Engineer: The target is ferrous iron transport protein A from Streptomyces: MEPVRKKDIHMTIRYYLSFSMDPLMPREGEGDFNFFALGDGEINSTGGTVVRLDPGQQGSLDVCTSDTRYVRRLEVAELTPGTQLCVVNKGNVGLIEIRALPDPKAPSSYLTFDATIWRQAIRSQ

The starting nanobody, numbered sequentially along its chain, is: QVQLQESGGGLVQAGGSLRLSCAASGSLVSKNTVTWYRQAPGKQREWVATMLSVGFKFYASSVEGRFTLSRDNAKNTVYLQMNSLKPEDTAVYYCNLLRGTVEYWGQGTQVTVSS

Structure prediction before any mutation:
């Protein structure tokens, strides 16, 4: 299955990215990859898991499906530009590459990232 | 308990400016998420802007570039500076404070923008 890719996604708080819907764009609500208004900004996956890959580690479908370090959430403060995240939710796998983080000194803040999504990549067995 | 009081609303001509205040008691604006919503007659309440505890500021696309959040922690108050006001900005503006999973609401302040 070929992945769906989109670069330079800008996502504000209270929005999420659905891995299964087209077009691949943020929507208000919660789903596969969320940016919640909790604490200092929380990233999570409703019904799914997230892993932050090591610096220098290149994400792929194989890496994201074999990593066992999944957590339920991450804070924005735990991220830096260039961080790669694997998100697994209901058989879909997302590789998120952070491009820019919110800045408390900026007049307006966004989480900016690239997404590569493998749909239906994991089957329940 | 937690109480929020909005103020600063009023009647203003299009292109004008207003500054709304949300004064909080019973909880700190610097430790919680503070959000402005608005509701025009006959419409659903809509999100306007959110300030997180660390100072991240987020805006709805309809107001970005025109509205600015700030806060004064000594007065426990969040401000919404509204510039270049349009008749479409006419609404009751509500302040919301989220502490943990519990939301607290103010009574609202009316903003009316005449053409």
């Amino acid at each position: 299955m070929e992945p769906v890719r989109k670069k330079d996604i800008h996502m504000t708080i209270r929005y999420y990215l659905s891995f299964s819907m087209d077009p691949l764009m943020p929507r208000e609500g919660e789903g596969d990859f969320n940016f919640f208004a909790l604490g200092d900004g929380e990233i999570n996956s409703t019904g799914g898991t997230v892993v932050r890959l090591d610096p220098g580690q290149q994400g792929s479908l194989d890496v994201c499906t074999s990593d066992t370090r999944y957590v339920r959430r991450l804070e924005v403060a735990e991220l830096t530009p260039g961080t790669q995240l694997c998100v697994v939710n209901k058989g879909n796998v997302g590789l998120i590459e952070i491009r820019a983080l919110p800045d408390p000194k900026a007049p307006s803040s966004y989480l900016t990232f690239d997404a590569t999504i493998w749909r239906q990549a994991i089957r329940s067995q | 308990q937690v109480q929020l009081q909005e103020s600063g609303g009023g009647l203003v001509q299009a292109g004008g400016s207003l500054r709304l205040s949300c004064a909080a008691s019973g909880s700190l604006v610097s430790k919680n998420t503070v959000t402005w919503y608005r509701q025009a007659p006959g419409k659903q309440r809509e999100w306007v802007a959110t300030m997180l505890s660390v100072g991240f500021k987020f805006y709805a696309s309809s107001v970005e570039g025109r509205f600015t959040l700030s806060r004064d922690n000594a007065k426990n108050t969040v401000y919404l500076q509204m510039n270049s006001l349009k008749p479409e900005d006419t609404a009751v503006y509500y302040c919301n404070l989220l502490r943990g999973t519990v939301e607290y609401w103010g009574q609202g302040t009316q903003v009316t923008v005449s053409s």

Analyst: Every structure and outcome here comes from computation rather than measurement.

Engineer: How would L52E with F58Q change the binder's engagement with the target?

Analyst: It weakens predicted engagement. Both replacements trade hydrophobic CDR2 side chains for polar ones. Neither design settles into a reliable pose, so contacts cannot explain the drop. The starting design remains the parent.

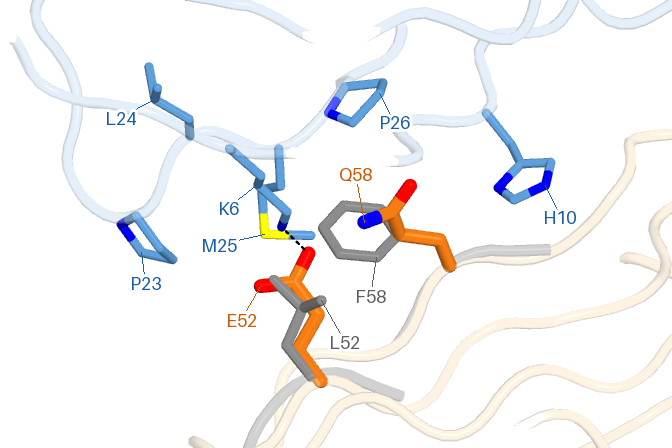
L52E and F58Q near target His10, Leu24 and Met25, with the old binder laid onto the new pose (old side chains gray, new ones orange, target residues blue). Each close-up shows one of several predicted models, with close polar atoms joined by dashes; only those that persist from model to model count as bonds in the text.

Engineer: Would you expect L52R with F56I to loosen the binder's hold?

Analyst: Yes, the predicted hold loosens. CDR2 gains a positive charge and loses an aromatic ring, but its placement is still too uncertain to say why that hurts. Neither replacement stays.

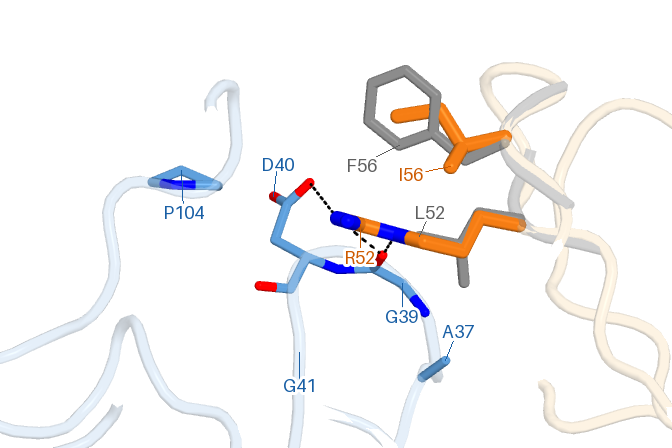
L52R and F56I near target Ala37, Asp40 and Pro104, with the old binder laid onto the new pose.

Engineer: Y59T: keep or toss, binding-wise?

Analyst: Keep; predicted binding improves greatly, making this the new parent. With Tyr59 in CDR2 there is no dependable pose, whereas Thr59 hydrogen-bonds to target Ser108 through both backbone and side chain. A slimmer polar residue may let CDR2 lie against that target loop.

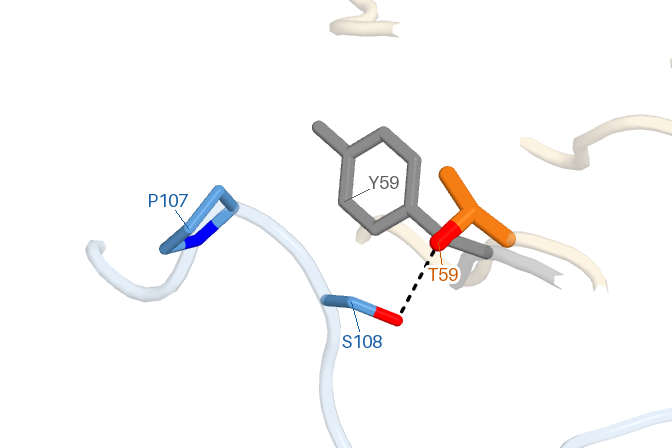
Y59T beside target Pro107 and Ser108.

Engineer: What do F56W and F58S together do to engagement?

Analyst: They strengthen it in the prediction, and both carry forward. Binder Phe56 lies against target Val76 and Pro102 through Pro104. The larger Trp56 gives up Asp103 but adds Phe35, Ala77 and Ser109. Binder Ser58 retains Phe58's contact with target Thr12 and Ile13, loses Phe35, Pro102 and Ser109, and hydrogen-bonds to the Ile13 backbone.

Binder Trp47 also moves onto target Tyr15 and Glu28, and Leu52 onto Ile13. Shrinking one side chain may make room for the other to grow, though their contributions cannot be separated.

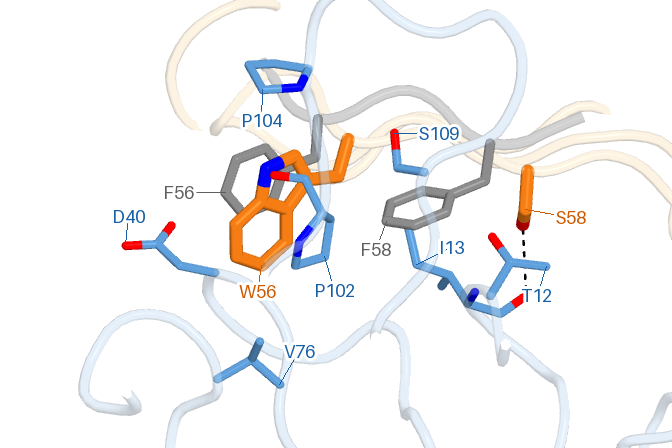
F56W and F58S with target Thr12, Ile13, Val76, Pro102 and Pro104.

Engineer: Should S58N loosen the hold?

Analyst: Yes, sharply in the model, so Ser58 stays. Asn58 preserves the bond to the target's Ile13 backbone and adds one to Ser108, but stops packing against Ile13. Target Tyr15 also loses its contact with binder Trp47 and its hydrogen bonds to the backbones of Thr59 and Ser61. The longer side chain seems to gain a local bond while unseating its neighbors.

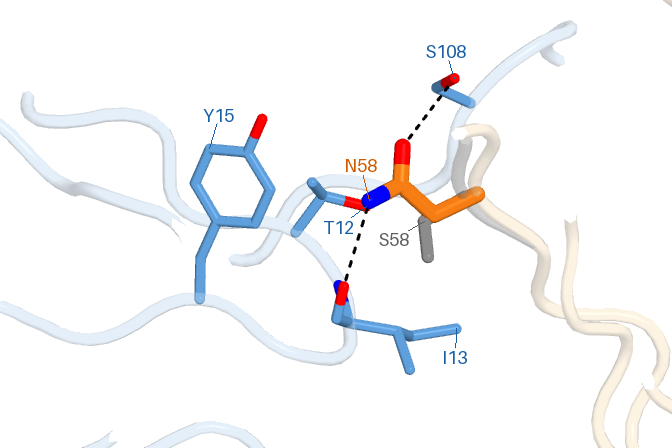
S58N among target Thr12, Ile13, Tyr15 and Ser108.

Engineer: V54L with T59Q: keep or toss?

Analyst: Keep; computed binding improves, and this variant becomes the parent. In CDR2, Leu54 rests against target Asp40 as Val54 does. Gln59 maintains the backbone bond that Thr59 makes to target Tyr15 in the outgoing parent, and its longer, flexible amide reaches Ser108 and the Pro107 backbone. Those bonds are a plausible source of the gain, but Leu54 may contribute.

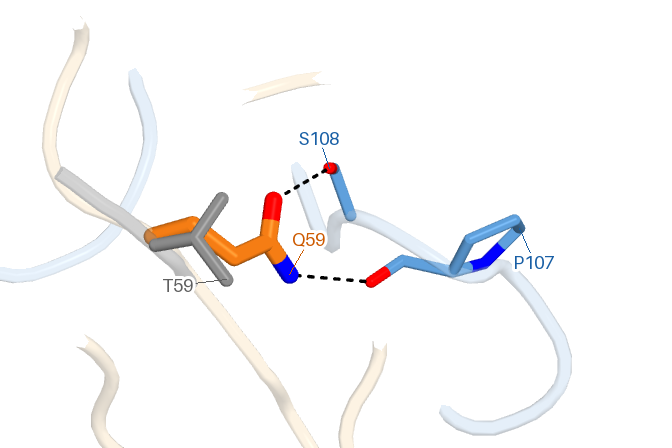
T59Q beside target Pro107 and Ser108.

Engineer: How would S58F with L98E affect engagement?

Analyst: Predicted engagement becomes much weaker, and both are dropped. Binder Phe58 spreads onto target Phe35, Pro102 and Ser109 but cannot make serine's side-chain hydrogen bond. Binder Trp47 leaves Tyr15 and Glu28, and Leu52 leaves Ile13. In CDR3, Glu98 only grazes target Ala37 and Leu38, like Leu98. The shifts suggest crowding at 58, although the new charge could matter too.

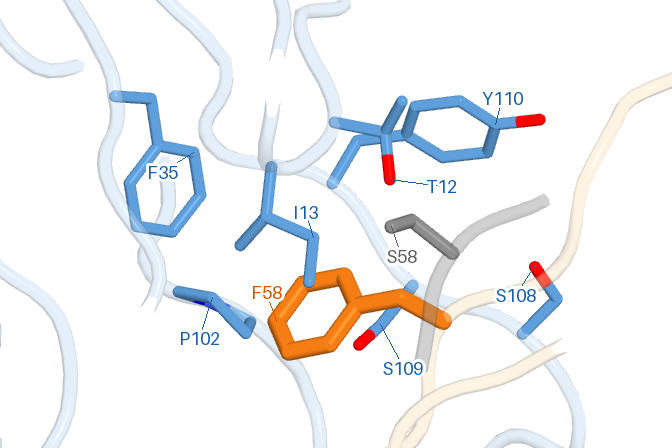
S58F with target Thr12, Ile13, Phe35, Pro102 and Ser109.

Engineer: Would you expect a looser hold from L52D with L54R?

Analyst: Yes, far looser by prediction, so the parent stands. Its Leu52 sits against target Ile13 and Ala37, and Leu54 against Asp40. The variant has no trustworthy pose. Arginine might in principle pair with Asp40, but aspartate is a poor match for the nonpolar patch under 52. Either replacement could be responsible.

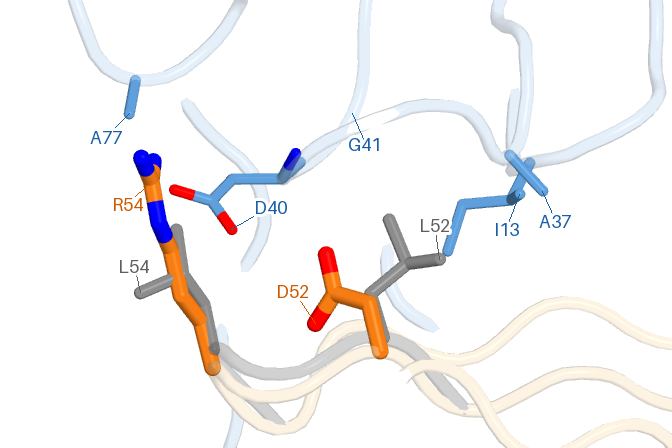
L52D and L54R near target Ile13, Ala37 and Asp40, with the variant laid onto the parent's pose.

Engineer: Keep or toss S53I with L54P?

Analyst: Toss; modelled binding is much worse. Binder Ser53 hydrogen-bonds to target Asp40, whereas Ile53 has no hydroxyl and simply leans on Gly39. Pro54 still touches Asp40, but binder Trp56 loses its bond to the target's Pro102 backbone. The missing hydroxyl, proline's constraint on the CDR2 turn, or both may explain it.

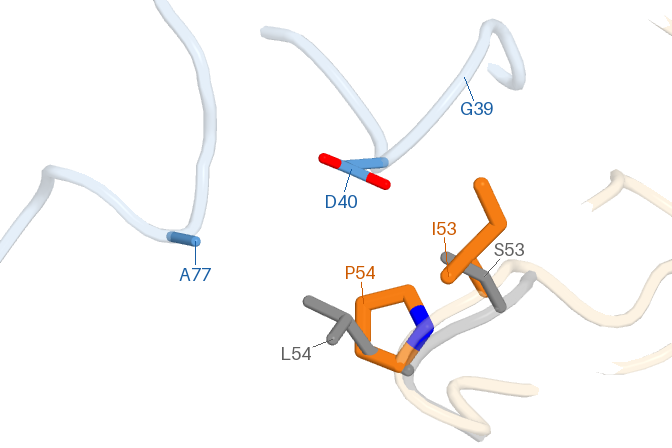
S53I and L54P near target Gly39, Asp40 and Ala77.

Engineer: How would T33R alter engagement?

Analyst: It greatly weakens predicted engagement, so Thr33 remains. This CDR1 residue only brushes target Ala37 and Gly39, yet with arginine the pose becomes uncertain. Light contact need not mean spare room: a long, charged side chain may not fit there.

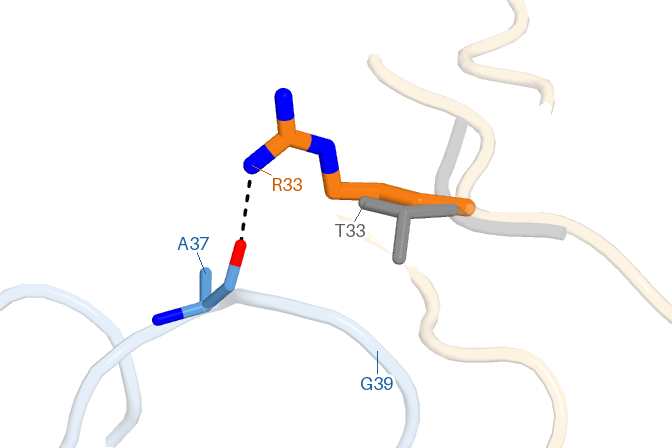
T33R near target Ala37 and Gly39.

Engineer: Would W56L with S58F loosen the hold?

Analyst: Yes, the computed hold is far looser, and neither is kept. Binder Leu56 touches only target Pro102 and Pro104, losing tryptophan's reach to Phe35, Val76, Ala77 and Ser109 and its bond to the Pro102 backbone. Phe58 covers some of that surface but forfeits the Ile13 backbone bond. The binder also loses the bonds from Lys57 to target Ala106 and from Gln59 to Tyr15. Moving the bulk from 56 to 58 appears to seat CDR2 less well.

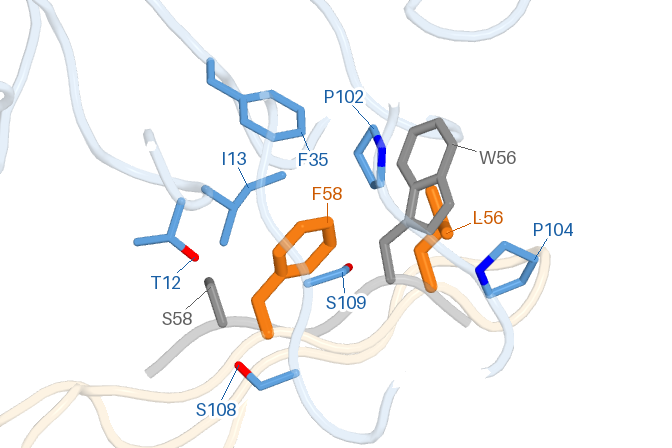
W56L and S58F with target Ile13, Phe35, Pro102, Pro104 and Ser109.

Engineer: T50L with S58E: keep or toss for binding?

Analyst: Toss; predicted binding falls steeply. In the parent, CDR2's Thr50 skims target Ile13, Arg14 and Ala37, while Ser58 nestles against Thr12 and Ile13. The variant cannot be placed reliably. Enlarging both residues around Ile13 and adding a charge may overfill the space, but neither effect is isolated.

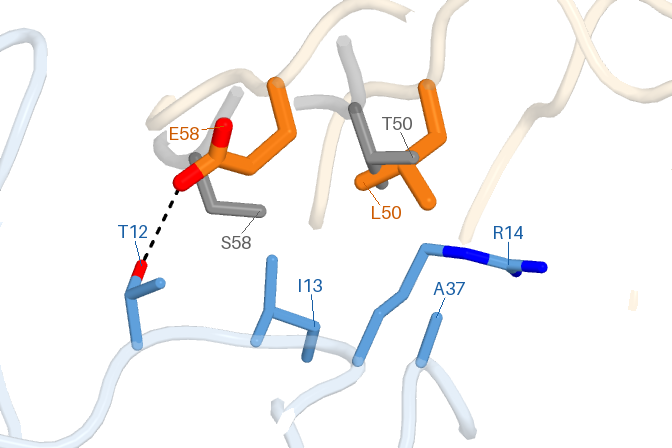
T50L and S58E near target Thr12, Ile13, Arg14 and Ala37.

Engineer: How does engagement respond to L52N with S58G?

Analyst: It weakens substantially in the model, leaving the parent unchanged. Binder Asn52 still touches target Ala37 and bonds to its backbone, but loses leucine's contact with Ile13. Gly58 has no side chain, hardly meets Thr12 or Ile13, and lacks serine's bond. Binder Trp56 loses Ala77 and its bond to Pro102. Both replacements take contact away from Ile13, which may outweigh the new hydrogen bond.

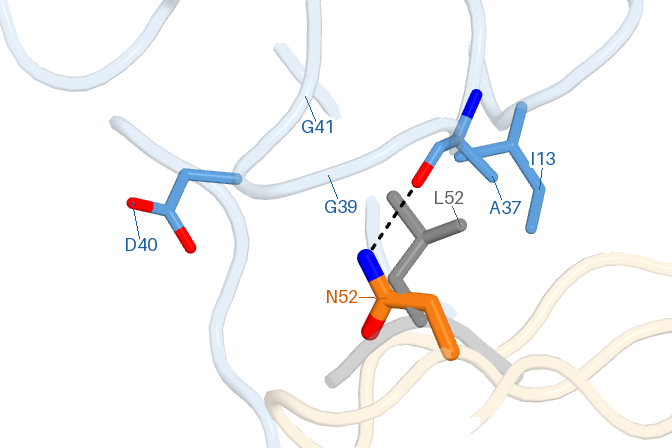
L52N with target Ile13, Ala37, Gly39 and Asp40.

Engineer: Do you expect S58R to loosen the hold?

Analyst: Yes, the predicted loss is large, and serine stays. Its snug contact with target Thr12 and Ile13 gives way to a complex with no dependable arrangement. Here the effect belongs to position 58 alone, and arginine's length and charge probably do not suit such close quarters.

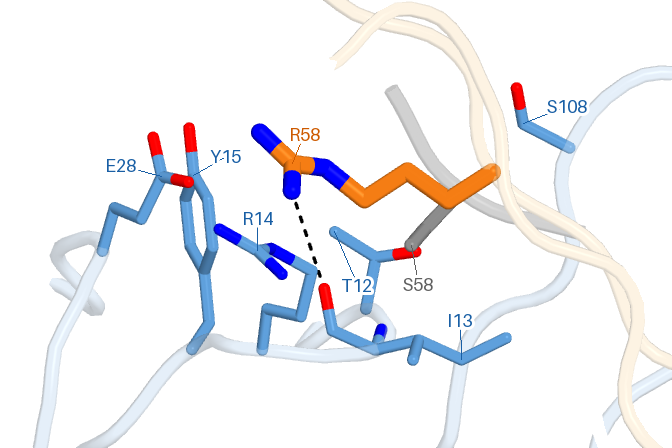
S58R near target Thr12, Ile13, Arg14 and Tyr15.

Engineer: S58V with L98Y: keep or toss?

Analyst: Toss; expected binding is far worse. Binder Val58 still meets target Thr12 and Ile13, but has no hydroxyl for the backbone bond. Tyr98 makes no consistent contact, where Leu98 makes a faint one. In the framework, Tyr37 loses its bond to target Arg14, and Trp47 leaves Tyr15 and Glu28. Modest size alone may not suffice at 58, though Tyr98 could share the blame.

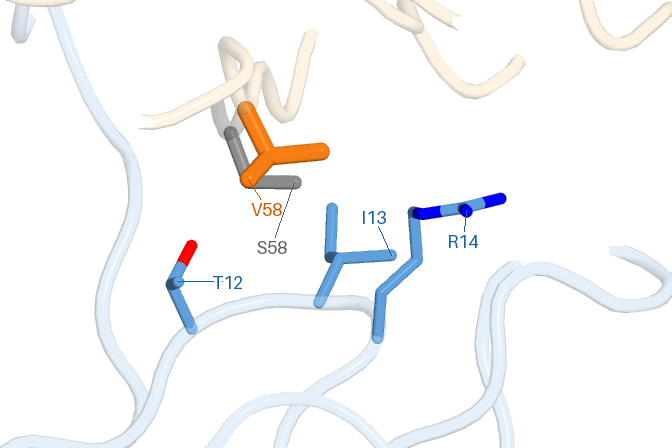
S58V beside target Thr12, Ile13 and Arg14.

Engineer: How would W56Y with S58H change engagement?

Analyst: Modelled engagement is much weaker, and neither carries forward. Binder Tyr56 stays on target Pro102, Pro104 and Ser109 and adds Asp40 and Asp103, but loses Phe35, Val76, Ala77 and the Pro102 bond. His58 retains the Ile13 backbone bond, packs against Phe35, and adds bonds to Thr12 and the Ser109 backbone. Yet binder Trp47 leaves Glu28, Leu52 leaves Ile13, and Gln59 loses its bond to Tyr15. As with asparagine, extra bonds at 58 seem not to repay the disturbance nearby.

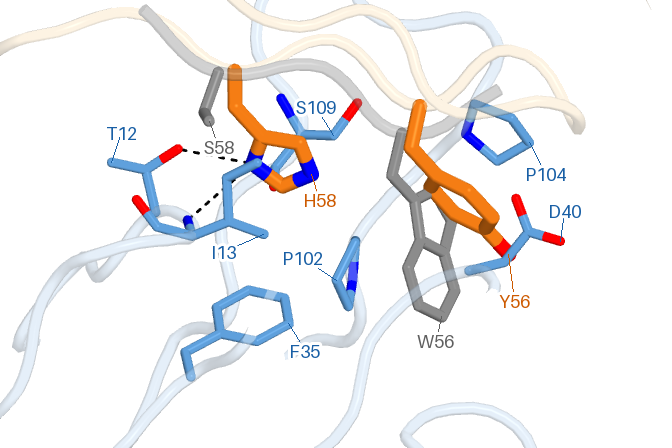
W56Y and S58H with target Thr12, Ile13, Phe35, Pro102 and Ser109.

Engineer: Which design comes out best overall?

Analyst: The parent carrying V54L, F56W, F58S and Y59Q, the last reached by way of threonine. It is predicted to bind far better than the start, with a confidently modelled interface: QVQLQESGGGLVQAGGSLRLSCAASGSLVSKNTVTWYRQAPGKQREWVATMLSLGWKSQASSVEGRFTLSRDNAKNTVYLQMNSLKPEDTAVYYCNLLRGTVEYWGQGTQVTVSS

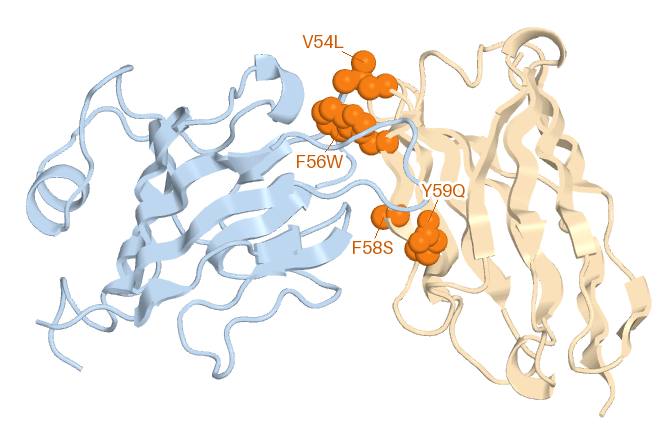
The final complex, with the target pale blue, the binder pale orange and side chains that differ from the start as orange spheres.

Engineer: What does this target want from a binder?

Analyst: The predictions favor an interface carried by CDR2. They prefer a broad aromatic at 56, with tryptophan spanning target Phe35, the helical Val76 and Ala77, and the Pro102 loop. At 58 they prefer a small hydroxyl side chain that bonds to the target's Ile13 backbone. At 59 they favor a polar residue slimmer than tyrosine, with glutamine reaching Pro107 and Ser108.

The favored design also has nonpolar Leu52 on target Ile13 and Ala37, with Ser53 bonding to Asp40 and Leu54 resting against it. Binder Lys57 bonds to Thr12 and along the Pro104 to Ser109 loop. Framework Tyr37, Trp47, Ser61 and Glu64 extend the interface over target Arg14, Tyr15, Glu28 and Tyr110. Neither Lys57 nor these framework residues are varied, so their importance is inferred from contacts.

The predictions disfavor arginine at 33 and asparagine or arginine at 58. Less certainly, because the replacements come in pairs, they disfavor other departures from Ser58, polar or charged residues at 52, smaller residues at 56, and isoleucine at 53 with proline at 54. Above all, they disfavor gaining local contacts at the cost of the neighbors' hold on target Ile13 and Tyr15.